Interviewer: The starting design is a nanobody against a DnaJ domain-containing protein from Methylomonas.

Nanobody: QVQLVESGGGLVQAGGSLRLSCTASGRTSDILRMAWFRQAPGKEREFLATVPWLTDRTYYMDSVKGRFTISRDKGKNTVYLQMDSLKPEDTAVYYCTATLIANLGPDYWGQGTQVTVSS

Target: MHQYKNYYDVLKVTADAPIVVIQAAFKALMQLNHPDHFEGREDESVMIAMQLREAFDVLTNPATREQYDRWLGKESGTPPEANGQQPCLNATSKQAA

Here is the predicted structure of the unmutated complex.
């Protein structure tokens, strides 16, 4: 499967990733995607770099990240911790706090 | 389901300019970015430029940087490609694409518009 589900998937981070993790992921992925590593396929490297930068630009700006998350939640319709799905959240909520 | 219609192609002399437009219709609320590609005779499709819907950062291939400008009008679901200093090697069919939020998957593609640059 060559389709990405969202910007978090592009950067290989979770949707709750803090900005510093997003920045580190972006830097690492950009280094792995350097055009010199795509001998004869430089267009593929450019497309990947564009996707990485697009995800980075949206997710490291709080305003656009908030808009994207709202937009993504509306389109997916799948909140990560739906209140009706798992009534036994005691252990999970203590770990998530 | 997004439909893309390109316009603005035609014949122009080298050194001239053209402005391409691409208008999206259908389920356009999900558009995350739009882009331009081209395909010259006997060549593979080539990415040219893109603009995301949530930010203002545009991206260009080196072959067109400084000569081509991508822009958008969100209110009209339209993206433009201003092409200046055209060269005969810019002759190609130019395609508009859209990428949707639900899937970052394969772009929708327009039918293409022919640009021919004569020397």
């Amino acid at each position: 499967m060559h389709q990405y589900k969202n910007y978090y998937d592009v950067l290989k981070v979770t949707a709750d990733a803090p900005i510093v993790v997003i920045q580190a992921a972006f830097k690492a992925l950009m280094q792995l995607n350097h055009p010199d590593h795509f001998e004869g396929r430089e267009d593929e490297s450019v497309m990947i770099a564009m996707q990485l930068r697009e995800a980075f630009d949206v997710l490291t700006n709080p305003a656009t990240r908030e808009q994207y998350d709202r937009w993504l939640g509306k389109e997916s319709g799948t909140p990560p911790e739906a209140n009706g799905q798992q009534p036994c959240l005691n252990a999970t909520s203590k770990q998530a706090a | 389901q997004v439909q893309l219609v390109e316009s603005g192609g035609g014949l122009v002399q080298a050194g001239g300019s053209l402005r391409l437009s691409c208008t999206a219709s259908g389920r356009t609320s999900d558009i995350l970015r739009m882009a331009w590609f081209r395909q010259a005779p006997g060549k593979e499709r080539e990415f040219l430029a893109t603009v995301p819907w949530l930010t203002d950062r545009t991206y260009y291939m080196d072959s067109v940087k400084g000569r081509f400008t991508i822009s958008r009008d969100k209110g009209k679901n339209t993206v433009y490609l201003q092409m200046d200093s055209l060269k005969p090697e810019d002759t190609a069919v130019y395609y508009c694409t859209a990428t949707l939020i639900a899937n970052l998957g394969p772009d929708y593609w327009g039918q293409g518009t022919q640009v021919t640059v004569s020397s």

With each chain numbered sequentially, not by an antibody scheme, how does it sit?

Designer: All structures and binding outcomes here are computed, not measured. The binder's framework residues F47 and M61 cover a helical patch around target V46, M47 and M50. Binder R33 and R57 form salt bridges with target E54 and D57, respectively. Binder L54 and I101 meet target Y68 and W71, while binder L104 lies against target Y4, N6 and Y7.

Interviewer: What does I101→P do in CDR3, where isoleucine touches target Y68, W71 and E75?

Designer: It is predicted to be advantageous, and this mutant becomes the current lead. Proline rests on target W71 and L72, and binder D30 also reaches that tryptophan. The rigid ring may steady the loop.

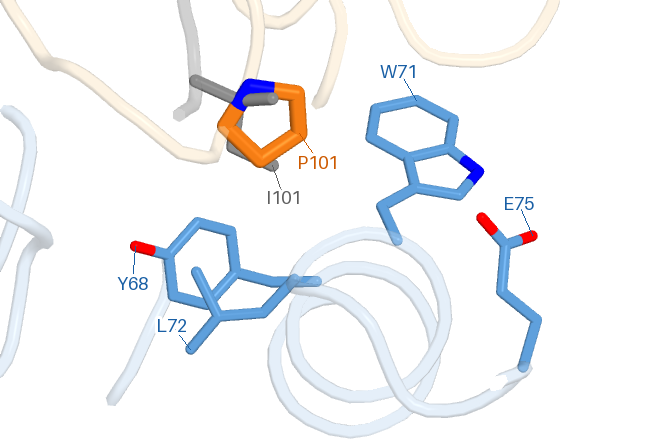
I101→P near target Y68, W71, L72 and E75, with the old side chain gray, the new one orange and target residues blue. Each close-up shows one of several predicted models, with close polar atoms joined by dashes; some don't hold up in repeat predictions, and the text doesn't count them.

Interviewer: And G105→D, at a CDR3 position with no lasting target contact?

Designer: It is tolerated, with no clear predicted change, and is not kept. Aspartate finds no steady partner either, although nearby backbone hydrogen bonds rearrange.

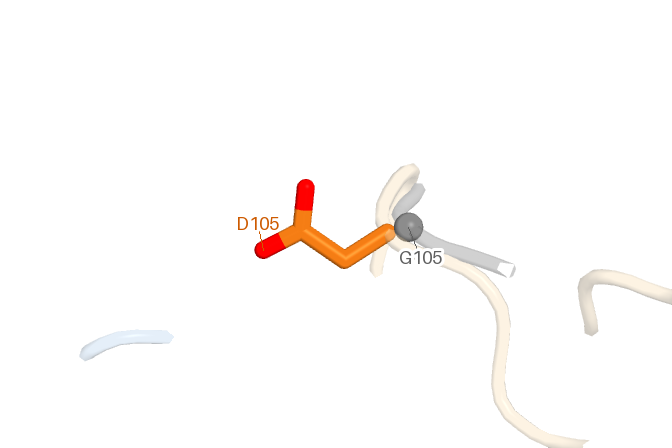
G105→D, with no target residue near enough to show.

Interviewer: In CDR2, R57 pairs with target D57 and lies against the like-charged target R53. What about R57→K?

Designer: The calculation disfavors it. Lysine keeps the salt bridge, but binder Y59 loses a hydrogen bond to the backbone of target E54. Arginine's shape may matter as well as its charge.

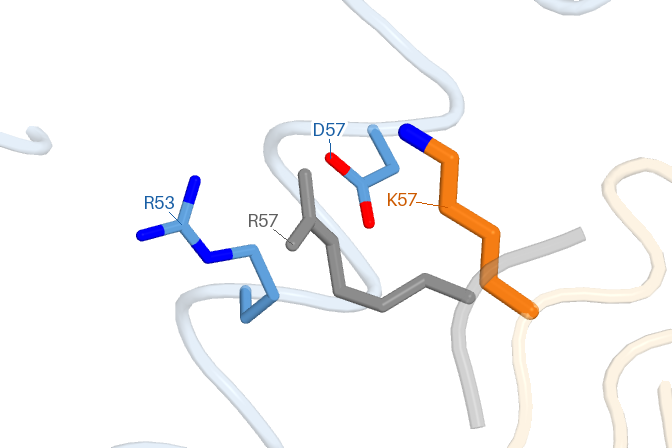
R57→K beside target R53 and D57.

Interviewer: Suppose R57→P comes with S29→P and D30→L in CDR1, where serine grazes target W71 and aspartate rests on it?

Designer: The modelled interface deteriorates sharply, and no reliable arrangement emerges. Losing the salt bridge or constraining two loops with proline could be responsible.

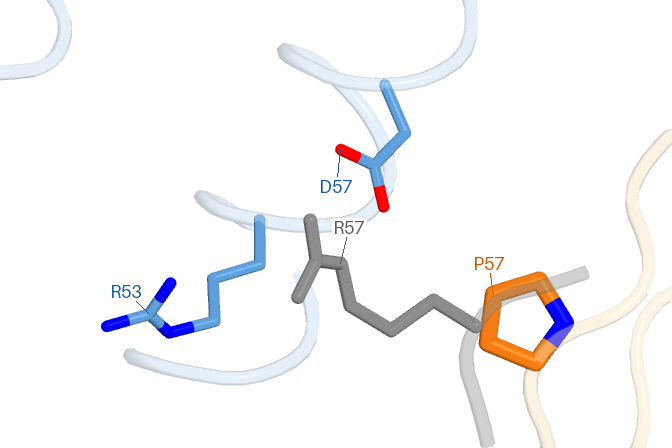
R57→P with target R53 and D57.

Interviewer: How about P52→F, R57→L and L104→F? The original residues meet target E54, D57 and the stretch around Y4, respectively.

Designer: That mutant is predicted to be severely damaging and cannot be placed with confidence. It also removes the salt bridge to target D57, but the three effects cannot be separated.

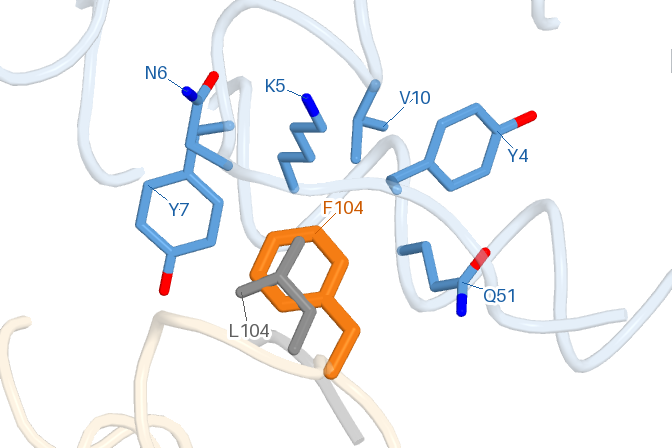
L104→F with target Y4, N6, Y7, V10 and Q51.

Interviewer: CDR2's L54 nestles among target V58, T64, Q67, Y68 and W71. What happens with L54→H?

Designer: It is strongly disfavored by the calculation, leaving no dependable binding geometry. Polar histidine probably suits this largely hydrophobic pocket poorly.

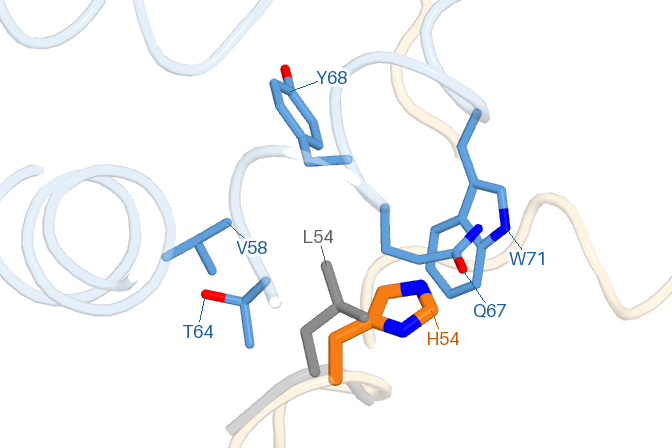
L54→H, overlaid on the earlier pose, among target V58, T64, Q67, Y68 and W71.

Interviewer: What of D30→R, P52→V and A102→N? Aspartate contacts target W71, proline contacts target E54, and alanine skims target K5.

Designer: The modelled interface improves, so all three enter the current lead. Arginine lies against target W71 and hydrogen-bonds to its backbone, while valine and asparagine keep their predecessors' contacts. Binder R57 no longer crowds target R53, though binder L54 loses target V58. The new bond and reduced repulsion may help, but no single substitution can be credited.

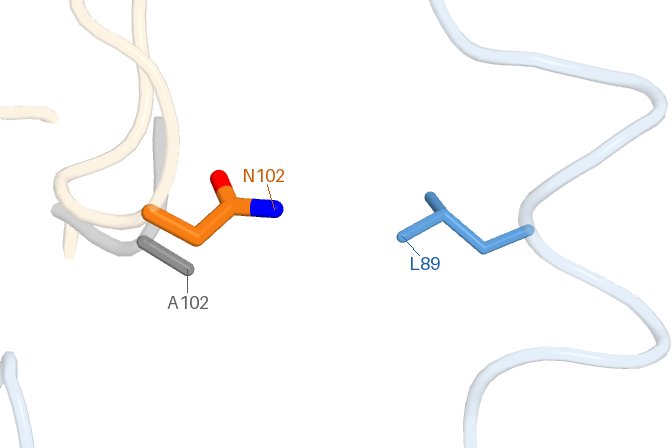
A102→N near target L89, with the old binder overlaid on the new pose.

Interviewer: Binder L54 still touches target T64, Q67, Y68 and W71. How does L54→R fare?

Designer: It is predicted to be highly damaging, with no trustworthy placement. Burying a long, charged side chain beside those aromatic rings is probably costly.

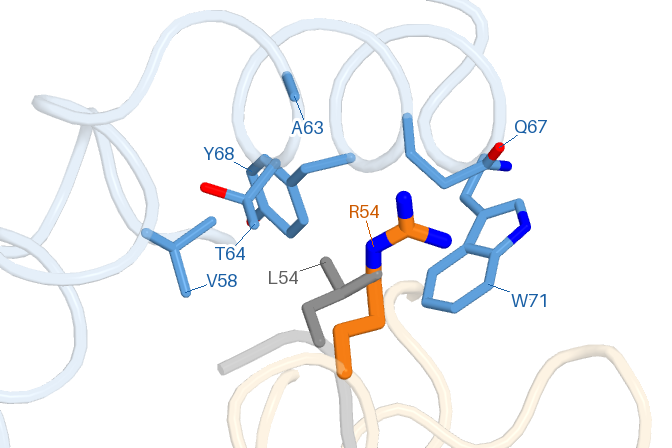
L54→R, overlaid on the earlier pose, near target T64, Q67, Y68 and W71.

Interviewer: And L32→F in CDR1, where leucine meets target Y7, Y68 and W71?

Designer: The modelled interface deteriorates. Phenylalanine retains target Y7 and W71 but loses Y68, and binder G105 loses a backbone hydrogen bond to target Q3. The larger ring may fit awkwardly.

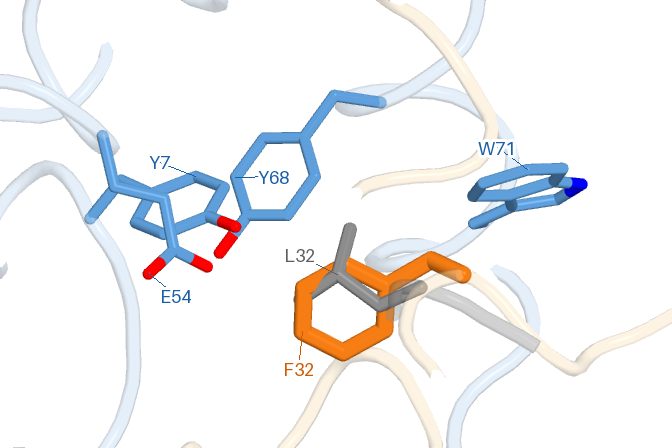
L32→F among target Y7, E54, Y68 and W71.

Interviewer: Its neighbor R33 forms a salt bridge with target E54. What does R33→K do?

Designer: The calculation favors it, and it joins the current lead. Lysine keeps the bridge and also packs against the glutamate, while binder T55 trades target D57 for T64. The slimmer cation may fit more snugly.

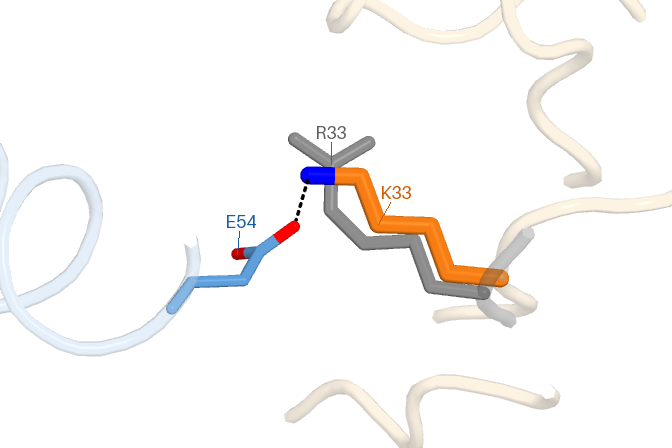
R33→K beside target E54.

Interviewer: Consider L54→G, N102→E and L104→V. Binder L54 fills its pocket, N102 brushes target K5 and L72, and binder L104 contacts target Y4, N6 and Y7, with a backbone hydrogen bond to Y4.

Designer: The calculation strongly disfavors the combination. Valine preserves those contacts and adds target V10, and glutamate stays peripheral, but glycine only grazes target T64. The emptied pocket is a likely cause, though not an isolated one.

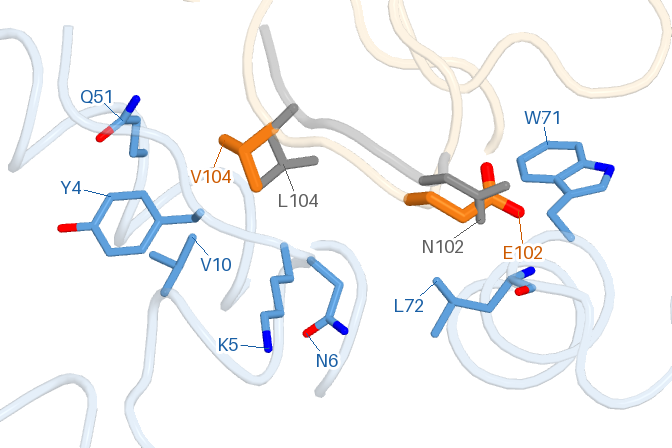
L104→V and N102→E with target Y4, K5, N6, V10, W71 and L72.

Interviewer: What if that leucine beside target Y4 changes alone, as L104→R?

Designer: That is predicted to be damaging. Arginine touches target K5 and hydrogen-bonds to target Q95, which apparently does not repay the loss of the backbone bond and tyrosine packing.

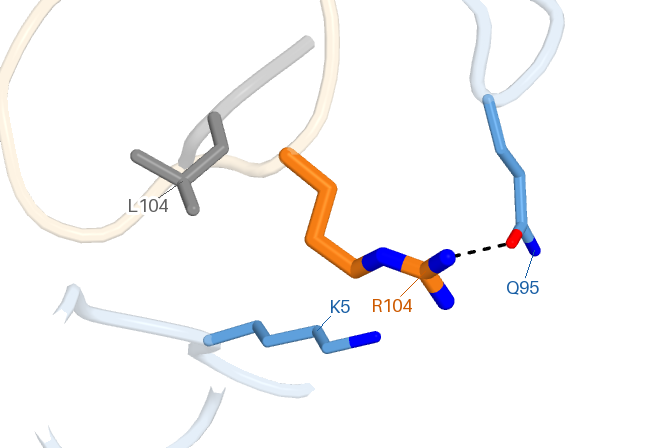
L104→R near target K5 and Q95, with the old binder overlaid on the new pose.

Interviewer: How about S29→E, Y59→R and N103→E? The CDR2 tyrosine lies on target M50, R53 and E54 and hydrogen-bonds to D57. Serine skims target W71, and asparagine target Q3, Y4 and K5.

Designer: The modelled interface deteriorates greatly. Arginine keeps target M50 and forms a salt bridge with D57, but loses the other packing, and both glutamates remain marginal. The missing ring may matter, as may the added charges.

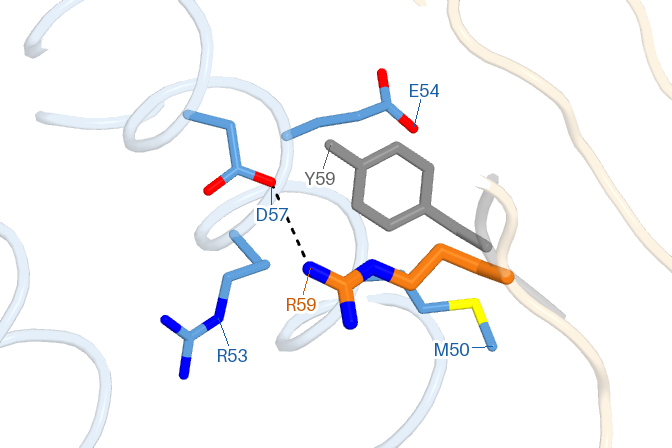
Y59→R with target M50, R53, E54 and D57.

Interviewer: And Y59→K alone, replacing that same ring over target M50?

Designer: It is disfavored by the calculation. Lysine also contacts target M50 and pairs with D57, while losing R53 and E54. A salt bridge seems a poor exchange for tyrosine's broad face and hydroxyl.

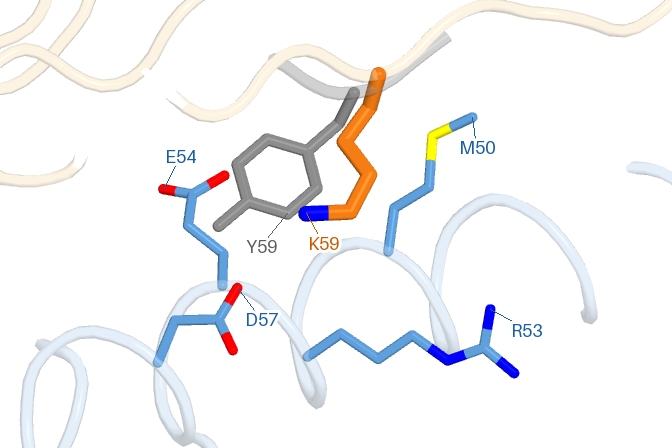
Y59→K with target M50, R53, E54 and D57.

Interviewer: What does L104→W do where leucine meets target Y4, N6 and Y7?

Designer: The prediction is that it is damaging. Tryptophan keeps both tyrosines and reaches target V10 and Q51, but loses N6 and the backbone bond to Y4. Its bulk may displace the loop.

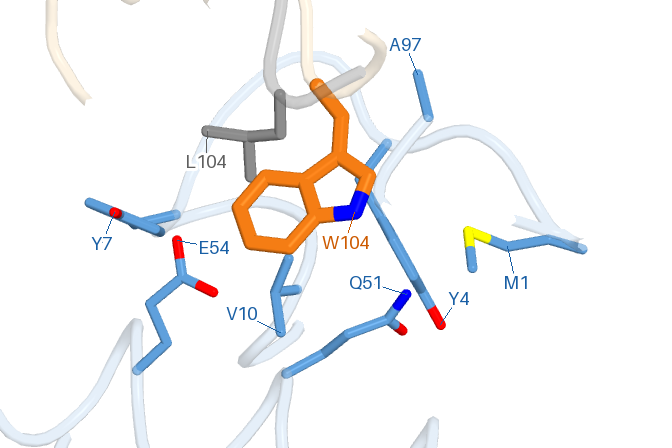
L104→W near target Y4, Y7, V10 and Q51, with the old binder overlaid on the new pose.

Interviewer: Take S29→T, P101→L and N103→P. Serine grazes target W71, proline rests on it, and asparagine brushes target Q3 through K5.

Designer: This mutant is disfavored in the calculation. Threonine has no stable contact, and the new leucine merely skims target K5. Binder P103 takes over target N6 and Y7 from binder L104, suggesting that CDR3 shifts at the expense of packing against target W71.

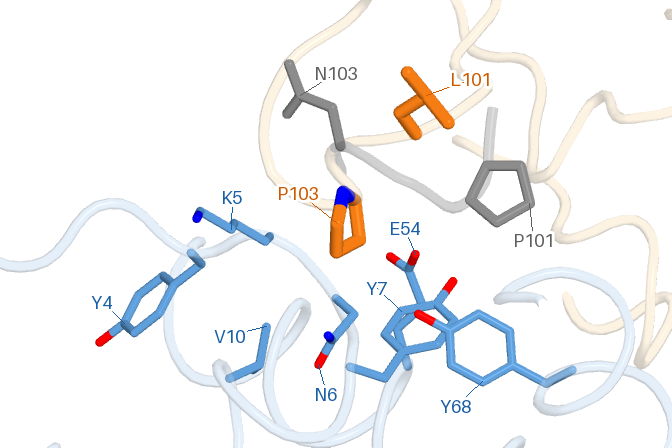
P101→L and N103→P with target Y4, K5, N6, Y7 and Y68.

Interviewer: What about L104→F by itself, at the site against target Y4, N6 and Y7?

Designer: It is predicted to be tolerated, about level with the current lead, which keeps leucine. Phenylalanine holds both tyrosines and the backbone bond, exchanging target N6 for V10, Q51 and E54. That hints that the earlier mutant containing it suffers mainly from P52→F or R57→L, although the background differs.

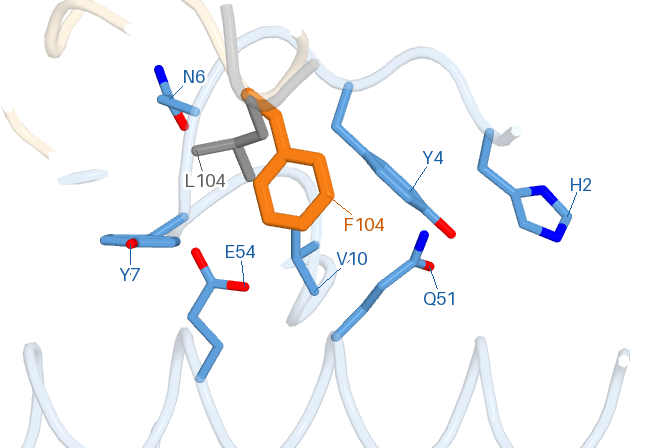
L104→F among target Y4, Y7, V10, Q51 and E54.

Interviewer: And L104→A, at the same site beside the target's tyrosines?

Designer: The modelled interface deteriorates. Alanine only brushes target Y4 and K5, and the backbone bond disappears. A methyl group is probably too small to anchor the loop.

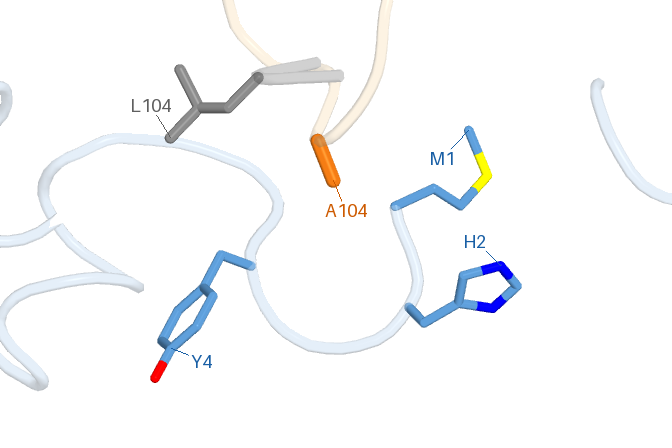
L104→A near target M1, H2 and Y4, with the old binder overlaid on the new pose.

Interviewer: How do I31→T, L54→A and N103→D fare? Isoleucine skims target W71, leucine contacts target T64, Q67, Y68 and W71, and asparagine grazes target Q3 through K5.

Designer: Together they are predicted to be damaging. Threonine and aspartate stay peripheral, while alanine keeps only target T64 and W71. An underfilled pocket plausibly outweighs a new hydrogen bond from the backbone of binder S29 to target W71.

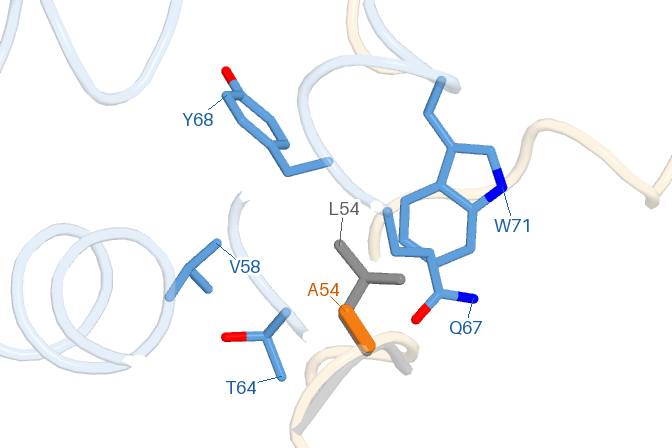
L54→A among target V58, T64, Q67, Y68 and W71.

Interviewer: Which design comes out best overall?

Designer: The one carrying D30→R, R33→K, P52→V, I101→P and A102→N. The calculation strongly favors it over the start, and its interface is modelled with confidence.

Its sequence is: QVQLVESGGGLVQAGGSLRLSCTASGRTSRILKMAWFRQAPGKEREFLATVVWLTDRTYYMDSVKGRFTISRDKGKNTVYLQMDSLKPEDTAVYYCTATLPNNLGPDYWGQGTQVTVSS

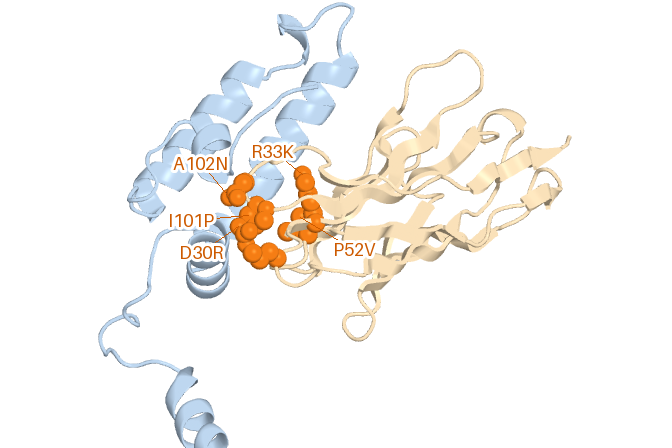
The final complex, with the target pale blue, the binder pale orange and side chains that differ from the start as orange spheres.

Interviewer: So what does this target want from a binder?

Designer: The predictions favor compact hydrophobic side chains around target Y68 and W71, supplied by binder L32, L54 and P101, with binder R30 bonding to the tryptophan's backbone. At binder position 104, they favor leucine or phenylalanine, which cover target Y4 and Y7 while preserving the backbone hydrogen bond.

Along the helix bearing target E54 and D57, they prefer binder K33 and R57 as the respective charge partners, and lysine and arginine are not interchangeable. Binder V52 and Y59 add packing there, the tyrosine also bonding to target D57, while binder F47 and M61 cover the target's methionines.

They disfavor polar or charged residues at binder position 54, and probably tiny ones too, though those appear only in combinations. They also argue against phenylalanine at 32, a cation at 59, and alanine, arginine or tryptophan at 104.